# Designing a minibinder for UPF0102 protein DK869_00275

The target is UPF0102 protein DK869_00275 from Commensalibacter.

Target sequence: MIKFSNRQNDFNSYSFTNKNYSAGLFAEEKVASYLKKLDWNILNQRYRCPFGEIDLIAQRADYILFVEVKKRKTLRKALFALTNRQKQRLINSANCYLETYNMNNINNVQFDYIILDSQNRIEHLENITAY

Starting binder sequence: EEKFKGFFGLEDIEFDDATANAAWVQMGVLAKKYGIDPKKYADNPLGFVEKIKENIDNMDLTEKQRKNLLKGLDKVTKKLKKIEKEKQ

Predicted complex (target, then binder):
Amino acid sequence: MIKFSNRQNDFNSYSFTNKNYSAGLFAEEKVASYLKKLDWNILNQRYRCPFGEIDLIAQRADYILFVEVKKRKTLRKALFALTNRQKQRLINSANCYLETYNMNNINNVQFDYIILDSQNRIEHLENITAY
Amino acid sequence: EEKFKGFFGLEDIEFDDATANAAWVQMGVLAKKYGIDPKKYADNPLGFVEKIKENIDNMDLTEKQRKNLLKGLDKVTKKLKKIEKEKQ
Repeated sequence: MIKFSNRQNDFNSYSFTNKNYSAGLFAEEKVASYLKKLDWNILNQRYRCPFGEIDLIAQRADYILFVEVKKRKTLRKALFALTNRQKQRLINSANCYLETYNMNNINNVQFDYIILDSQNRIEHLENITAY
Repeated sequence: EEKFKGFFGLEDIEFDDATANAAWVQMGVLAKKYGIDPKKYADNPLGFVEKIKENIDNMDLTEKQRKNLLKGLDKVTKKLKKIEKEKQ
């Protein structure tokens, strides 16, 4: 059993798809794991309704959280790209979810952005509908 | 069964401001939980806001949740009053 394998035999595997394919699939799973470490219970992933899509839906105590996952180089780019229309699509999709599923143990609805930078580090913008 | 029209009965209202829309969704969640029927306010959305405000102290909310809700209610009220003036 190798503790540190020789990667020279796998040059094709690490050069062609790991950056793009693994980053795409890994991004949502990394964010889900991050939320679980913060005691969120993941209710749904990639929820779709006629009004839009939601990347992650989670519950913690009496909070339900609706999350968009964004890949951007920096937090500042993500904040400048965050438009009123993007927020409204998330809110409309959340309303669709809440009408479809009975959530009678919820007091508070929260909308978050979670940003992965080019190095897949997580930056979490809480409560993006509050200004 | 029947077409899903939203759990508020006030689904005709969509604000041009995401913060107001989020507050509106929050109001609906609380109304459903605390037995405030949004359908009674279909022609009186300002009355719906006032009903939520009247009941806010009876809701099991933290001080932070209550404060944020009150800010959202104020935002929704301003938007609704503008809509009502434009209909006159």

All structures and binding outcomes here are computed predictions, not measurements.

## 1. A22R

Ala22, in the binder's first helix, packs against target Ile91, Phe111 and Thr129. With arginine here, the design is far less likely to bind, by the model. No reliable pose emerges, probably because this largely hydrophobic site cannot house a long, charged side chain.

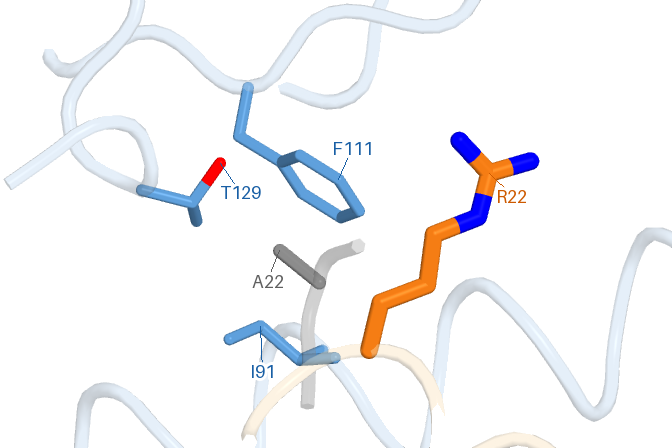
A22R beside target Ile91, Phe111 and Thr129, with the old side chain gray, the new one orange and target residues blue. The close-ups each come from a single predicted structure, whose polar contacts are dashed; the text goes by what most predictions agree on, which may be fewer bonds.

## 2. D60R

Binder loop residue Asp60 hydrogen-bonds through its backbone to target Asn107. The model rates the arginine design much less likely to bind. That bond survives, and binder Phe4 gains packing on target Phe51 and Cys96, so the contacts do not explain the drop.

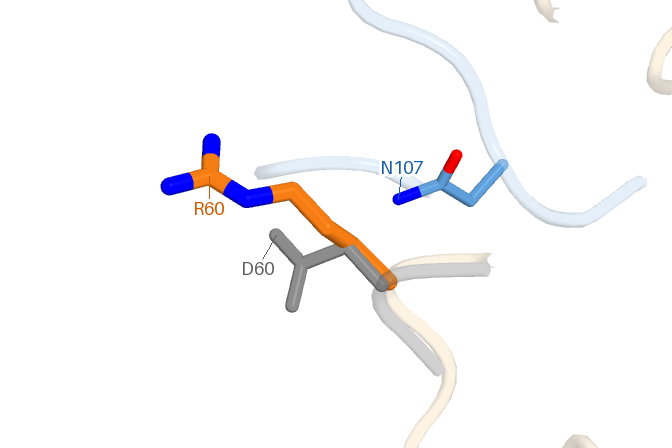
D60R with target Asn107.

## 3. A18G

In the first helix, binder Ala18 rests against target Lys87 and makes a backbone hydrogen bond to Asn84. Glycine leaves binding far less likely, by the model. The complex becomes uncertain; losing the methyl group may both remove packing and loosen the helix.

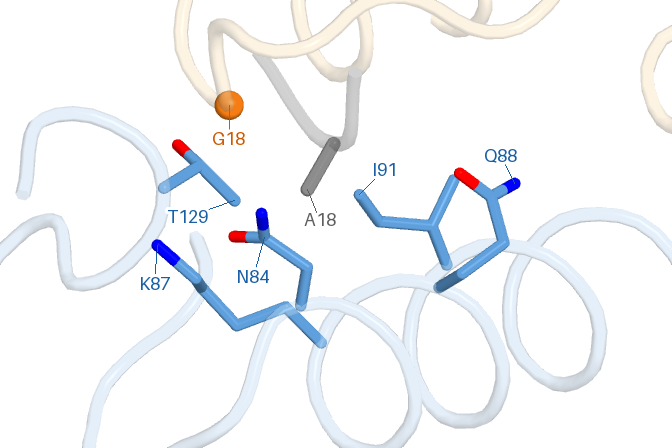
A18G among target Asn84, Lys87, Gln88, Ile91 and Thr129.

## 4. V29Q

Further along that helix, binder Val29 meets target Leu98 and Val109. The predicted chance of binding falls sharply with glutamine. No dependable pose remains, plausibly because a polar amide suits these hydrophobic neighbors poorly.

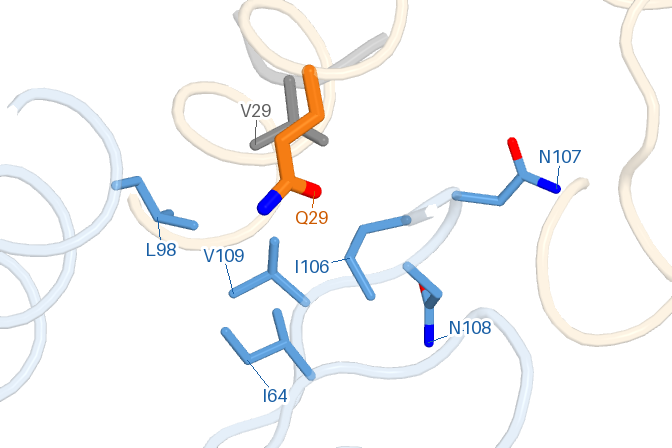
V29Q overlaid on the parent's pose, with target Ile64, Leu98, Ile106, Asn107, Asn108 and Val109.

## 5. D17L

Binder Asp17, just before the first helix, only grazes target Asn84 and Gln88. By the model, the leucine design is much less likely to bind. Its placement is unresolved, which such faint contacts cannot explain. Aspartate often caps the start of a helix, and that role may be lost.

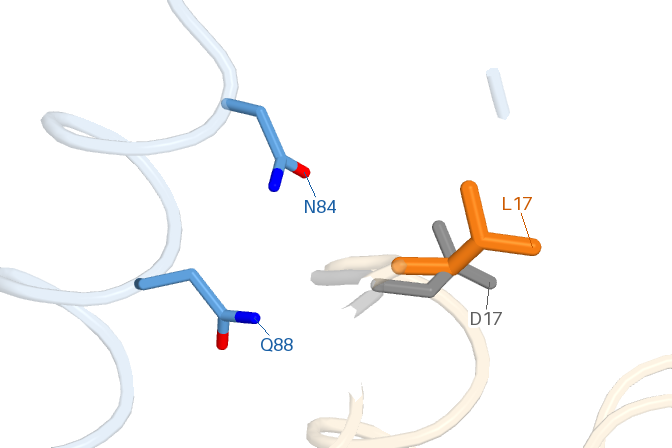
D17L near target Asn84 and Gln88.

## 6. Q26A

From the first helix, binder Gln26 hydrogen-bonds to the backbone of target Asn107 and Val109 and packs on Asn108. Alanine makes the design far less likely to bind in the model. No convincing complex forms, probably because a methyl group cannot supply those hydrogen bonds.

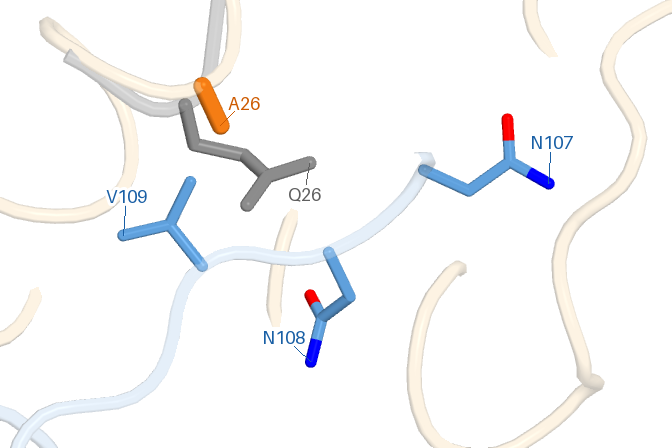
Q26A overlaid on the parent's pose, with target Asn107, Asn108 and Val109.

## 7. F7P + K33D + D60E

Binder loop residue Phe7 contacts target Glu99 through packing and a backbone hydrogen bond, while helical Lys33 and the Asp60 backbone both bond to target Asn107. Together, the substitutions make predicted binding far less likely. The pose is uncertain. Proline removes a backbone donor and aspartate reverses a charge, but no single change can be blamed.

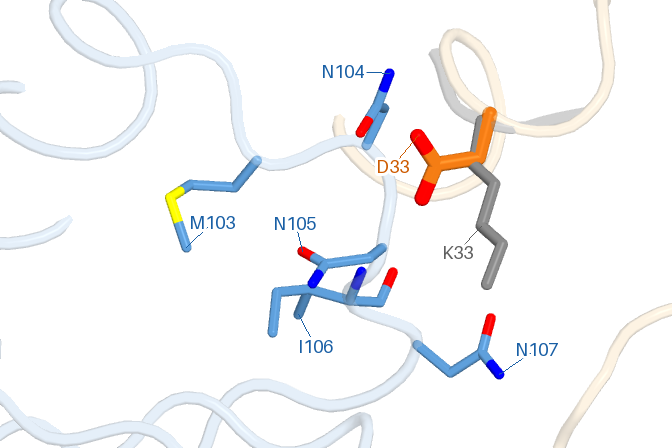
K33D overlaid on the parent's pose, with target Met103, Asn104, Asn105, Ile106 and Asn107.

## 8. K33I

Here only binder Lys33, with its hydrogen bond to target Asn107, is replaced. The model finds this design much less likely to bind. It yields no trustworthy pose, suggesting that the target's asparagine-rich loop needs a hydrogen-bond donor, which isoleucine's side chain lacks.

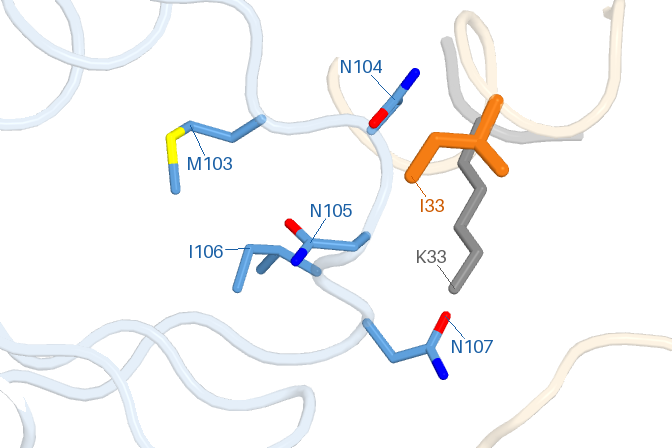
K33I overlaid on the parent's pose, with target Met103, Asn104, Asn105, Ile106 and Asn107.

## 9. D12M

Binder Asp12 lies in a loop, without lasting target contact. The methionine design is more likely to bind, by the model, and becomes the parent sequence. Met12 has no stable contact here either, so the interface offers no direct explanation.

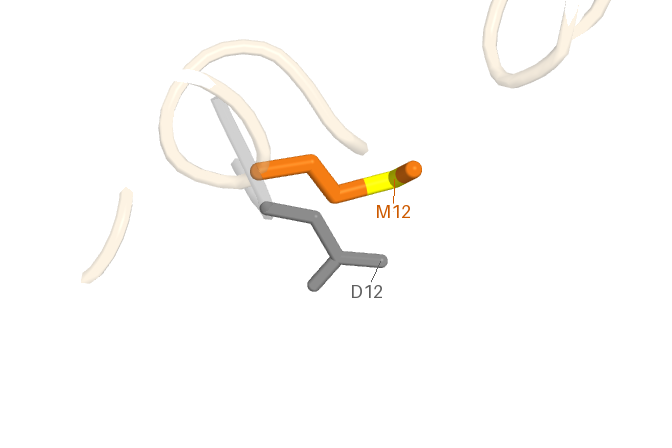
D12M, with no target residue close enough to draw.

## 10. Q26N

Binder Gln26, which bonds to the backbone of target Asn107 and Val109 and touches Asn108, is shortened by one carbon. Binding becomes more likely, by the model, and Q26N joins D12M in the parent sequence. Asn26 keeps these contacts and adds packing on Val109. Unlike alanine, it retains the amide, apparently in a snugger fit.

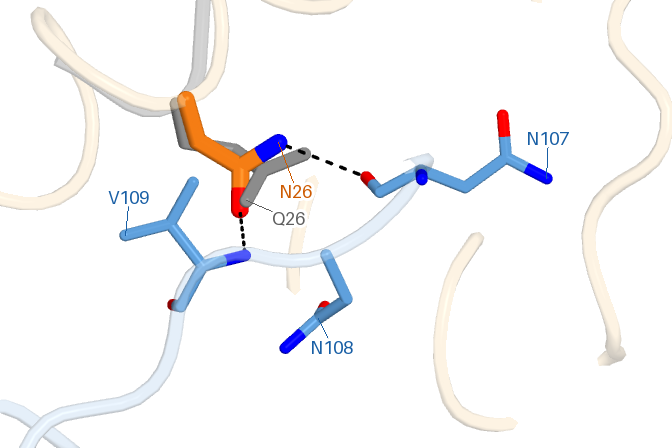
Q26N with target Asn107, Asn108 and Val109.

## 11. D57E

Asp57, in the binder's second helix, makes no persistent target contact. With glutamate, the model judges the design less likely to bind, so the parent sequence stays. Glu57 also lacks a steady partner, leaving the decline unexplained.

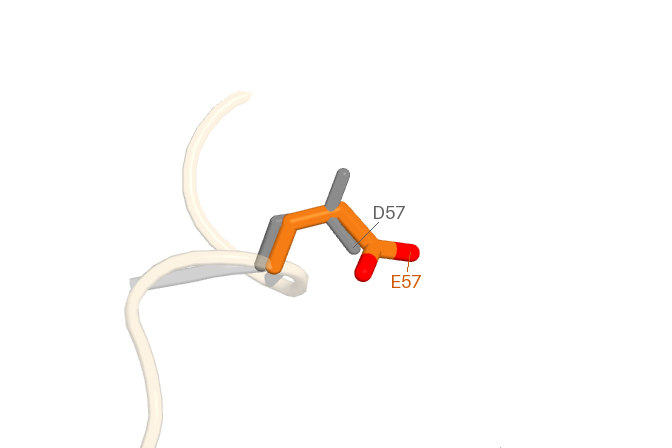
D57E, with no target residue within drawing range.

## 12. G6S

Binder loop residue Gly6 brushes target Asn95 and Glu99. The serine design is about as likely to bind, by the model, and is not kept. Ser6 touches the same pair just as lightly, suggesting room for a small side chain but little benefit.

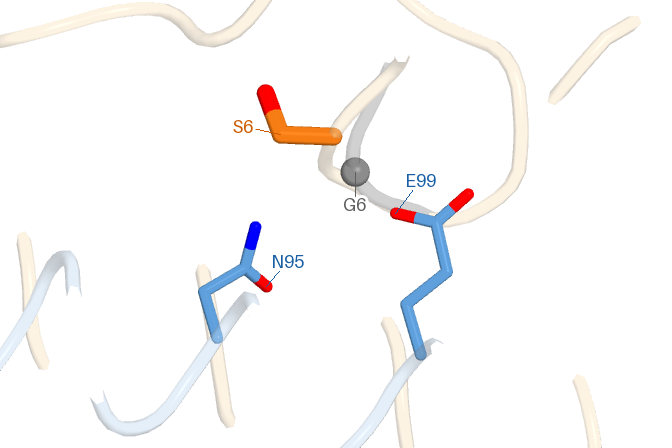
G6S near target Asn95 and Glu99.

## 13. F15A

In the same loop, the backbone of binder Phe15 hydrogen-bonds to target Gln88. Alanine leaves the predicted likelihood of binding essentially unchanged, and the parent sequence stands. Ala15 only skims Gln88; binder Phe8 gains packing on target Glu99, while binder Tyr34 loses a hydrogen bond to target Asn107. The ring seems dispensable, or these shifts may offset each other.

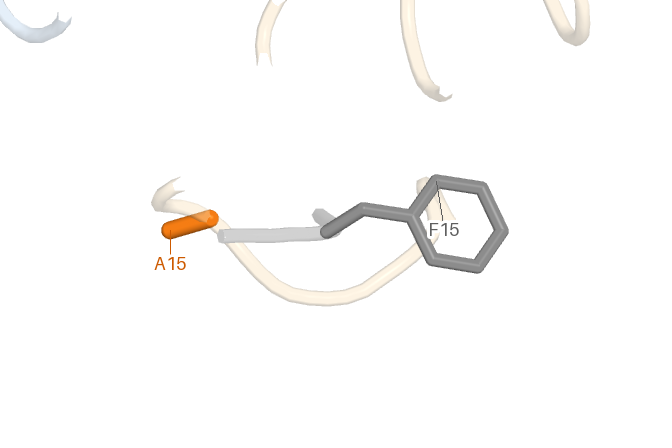
F15A, with no target residue near enough to show.

## 14. G72F

Gly72, in the binder's third helix, has no consistent target contact. Phenylalanine makes the design far less likely to bind, by the model. No reliable placement is found. The ring may crowd the binder's own fold or nearby target Tyr131.

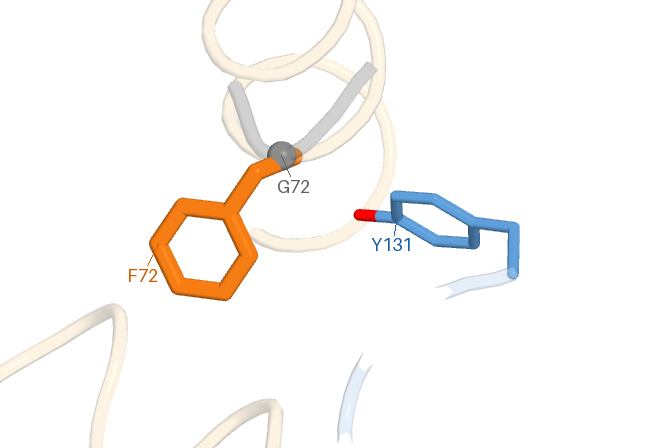
G72F overlaid on the parent's pose, with target Tyr131.

## 15. F7P + E11G + A22L

In the current parent sequence, binder Phe7 packs on target Asn95 and Leu98, loop residue Glu11 has no regular partner, and Ala22 meets target Phe111 and Thr129. This combination is much less likely to bind, by the model. Its pose is unsettled. Crowding by Leu22 would fit the arginine result, but either loop substitution could contribute.

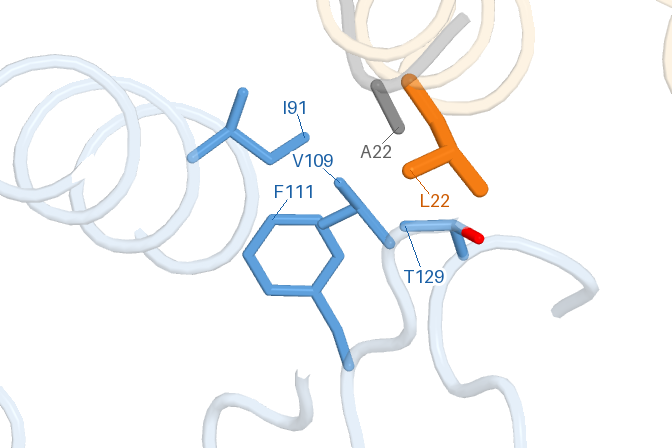
A22L with target Ile91, Val109, Phe111 and Thr129.

## 16. E2L + N21T + K33R

Binder loop residue Glu2 has no lasting target contact. In the first helix, Asn21 packs on target Ile91 and Lys33 bonds to target Asn107. The model rates this design more likely to bind, and all three substitutions enter the parent sequence.

Leu2 still finds no steady partner. Thr21 keeps the Ile91 packing and adds a hydrogen bond to target Gln88. Arg33 retains the Asn107 bond, packs on target Asn104 and Asn105, and bonds to the Asn105 backbone. Elsewhere, binder Glu14 bonds to target Asn92 and binder Tyr34 packs on Asn107, while binder Asn26 loses its packing on target Asn108. The richer polar network plausibly helps, since arginine offers several donors, but no substitution can be credited alone.

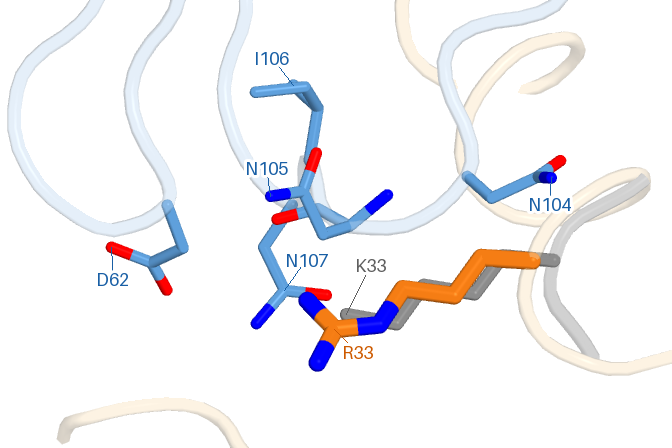
K33R with target Asp62, Asn104, Asn105, Ile106 and Asn107.

## 17. A22P + V29L + K32T

Along the first helix, binder Ala22 packs on target Ile91, Phe111 and Thr129, and Val29 on target Leu98, Ile106 and Val109. Binder Lys32 touches and hydrogen-bonds to target Asn102. By the model, the design is far less likely to bind, and it is dropped. No clear pose results. Proline may kink the helix, leucine may fit poorly, and threonine may not reach Asn102; their effects cannot be separated.

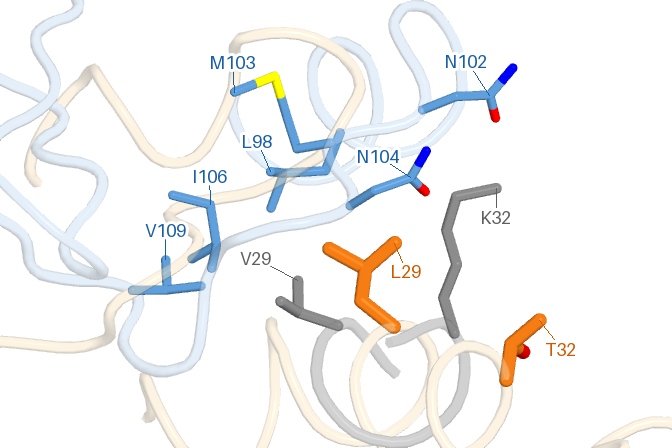
V29L and K32T overlaid on the parent's pose, with target Leu98, Asn102, Met103, Asn104, Ile106 and Val109.

## What this target wants from a binder

Design 16 is the best overall, carrying E2L + D12M + N21T + Q26N + K33R. By the model, it is far more likely to bind than the starting sequence, and its interface is confidently predicted.

Final binder sequence: ELKFKGFFGLEMIEFDDATATAAWVNMGVLAKRYGIDPKKYADNPLGFVEKIKENIDNMDLTEKQRKNLLKGLDKVTKKLKKIEKEKQ

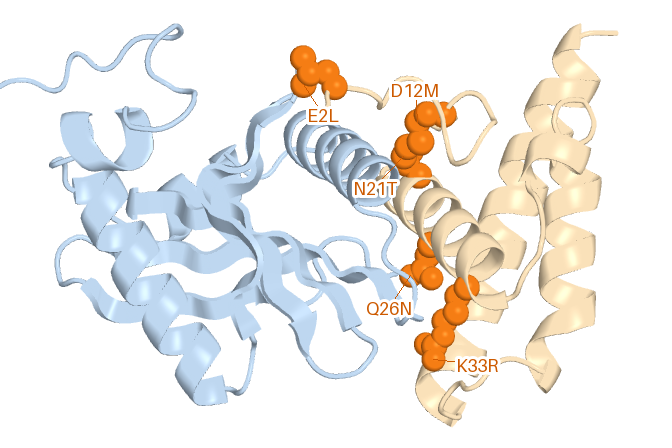
The final complex, with the target pale blue, the binder pale orange and side chains that differ from the start as orange spheres.

The predictions favor a binder whose first helix carries the interface with compact nonpolar residues: Ala18 against target Lys87, Ala22 against Ile91, Phe111 and Thr129, and Val29 against Leu98, Ile106 and Val109. Between these, binder position 26 needs an amide, preferably asparagine, for the target backbone at Asn107 and Val109. Position 33 favors a long donor, lysine or arginine, facing target Asn107. Thr21 suits target Gln88 and Ile91, though its benefit, like arginine's, is seen only in combination.

Outside that helix, the predictions favor keeping binder Asp17, Asp57, Asp60 and Gly72, along with Met12. In the final complex, Met12 packs on target Asn95 and the Gly72 backbone bonds to target Tyr131. Binder positions 6 and 15 appear more tolerant. The model argues against bulk at 22 or 72, glycine at 18, a polar amide at 29, and any loss of side-chain hydrogen bonding at 26 or 33.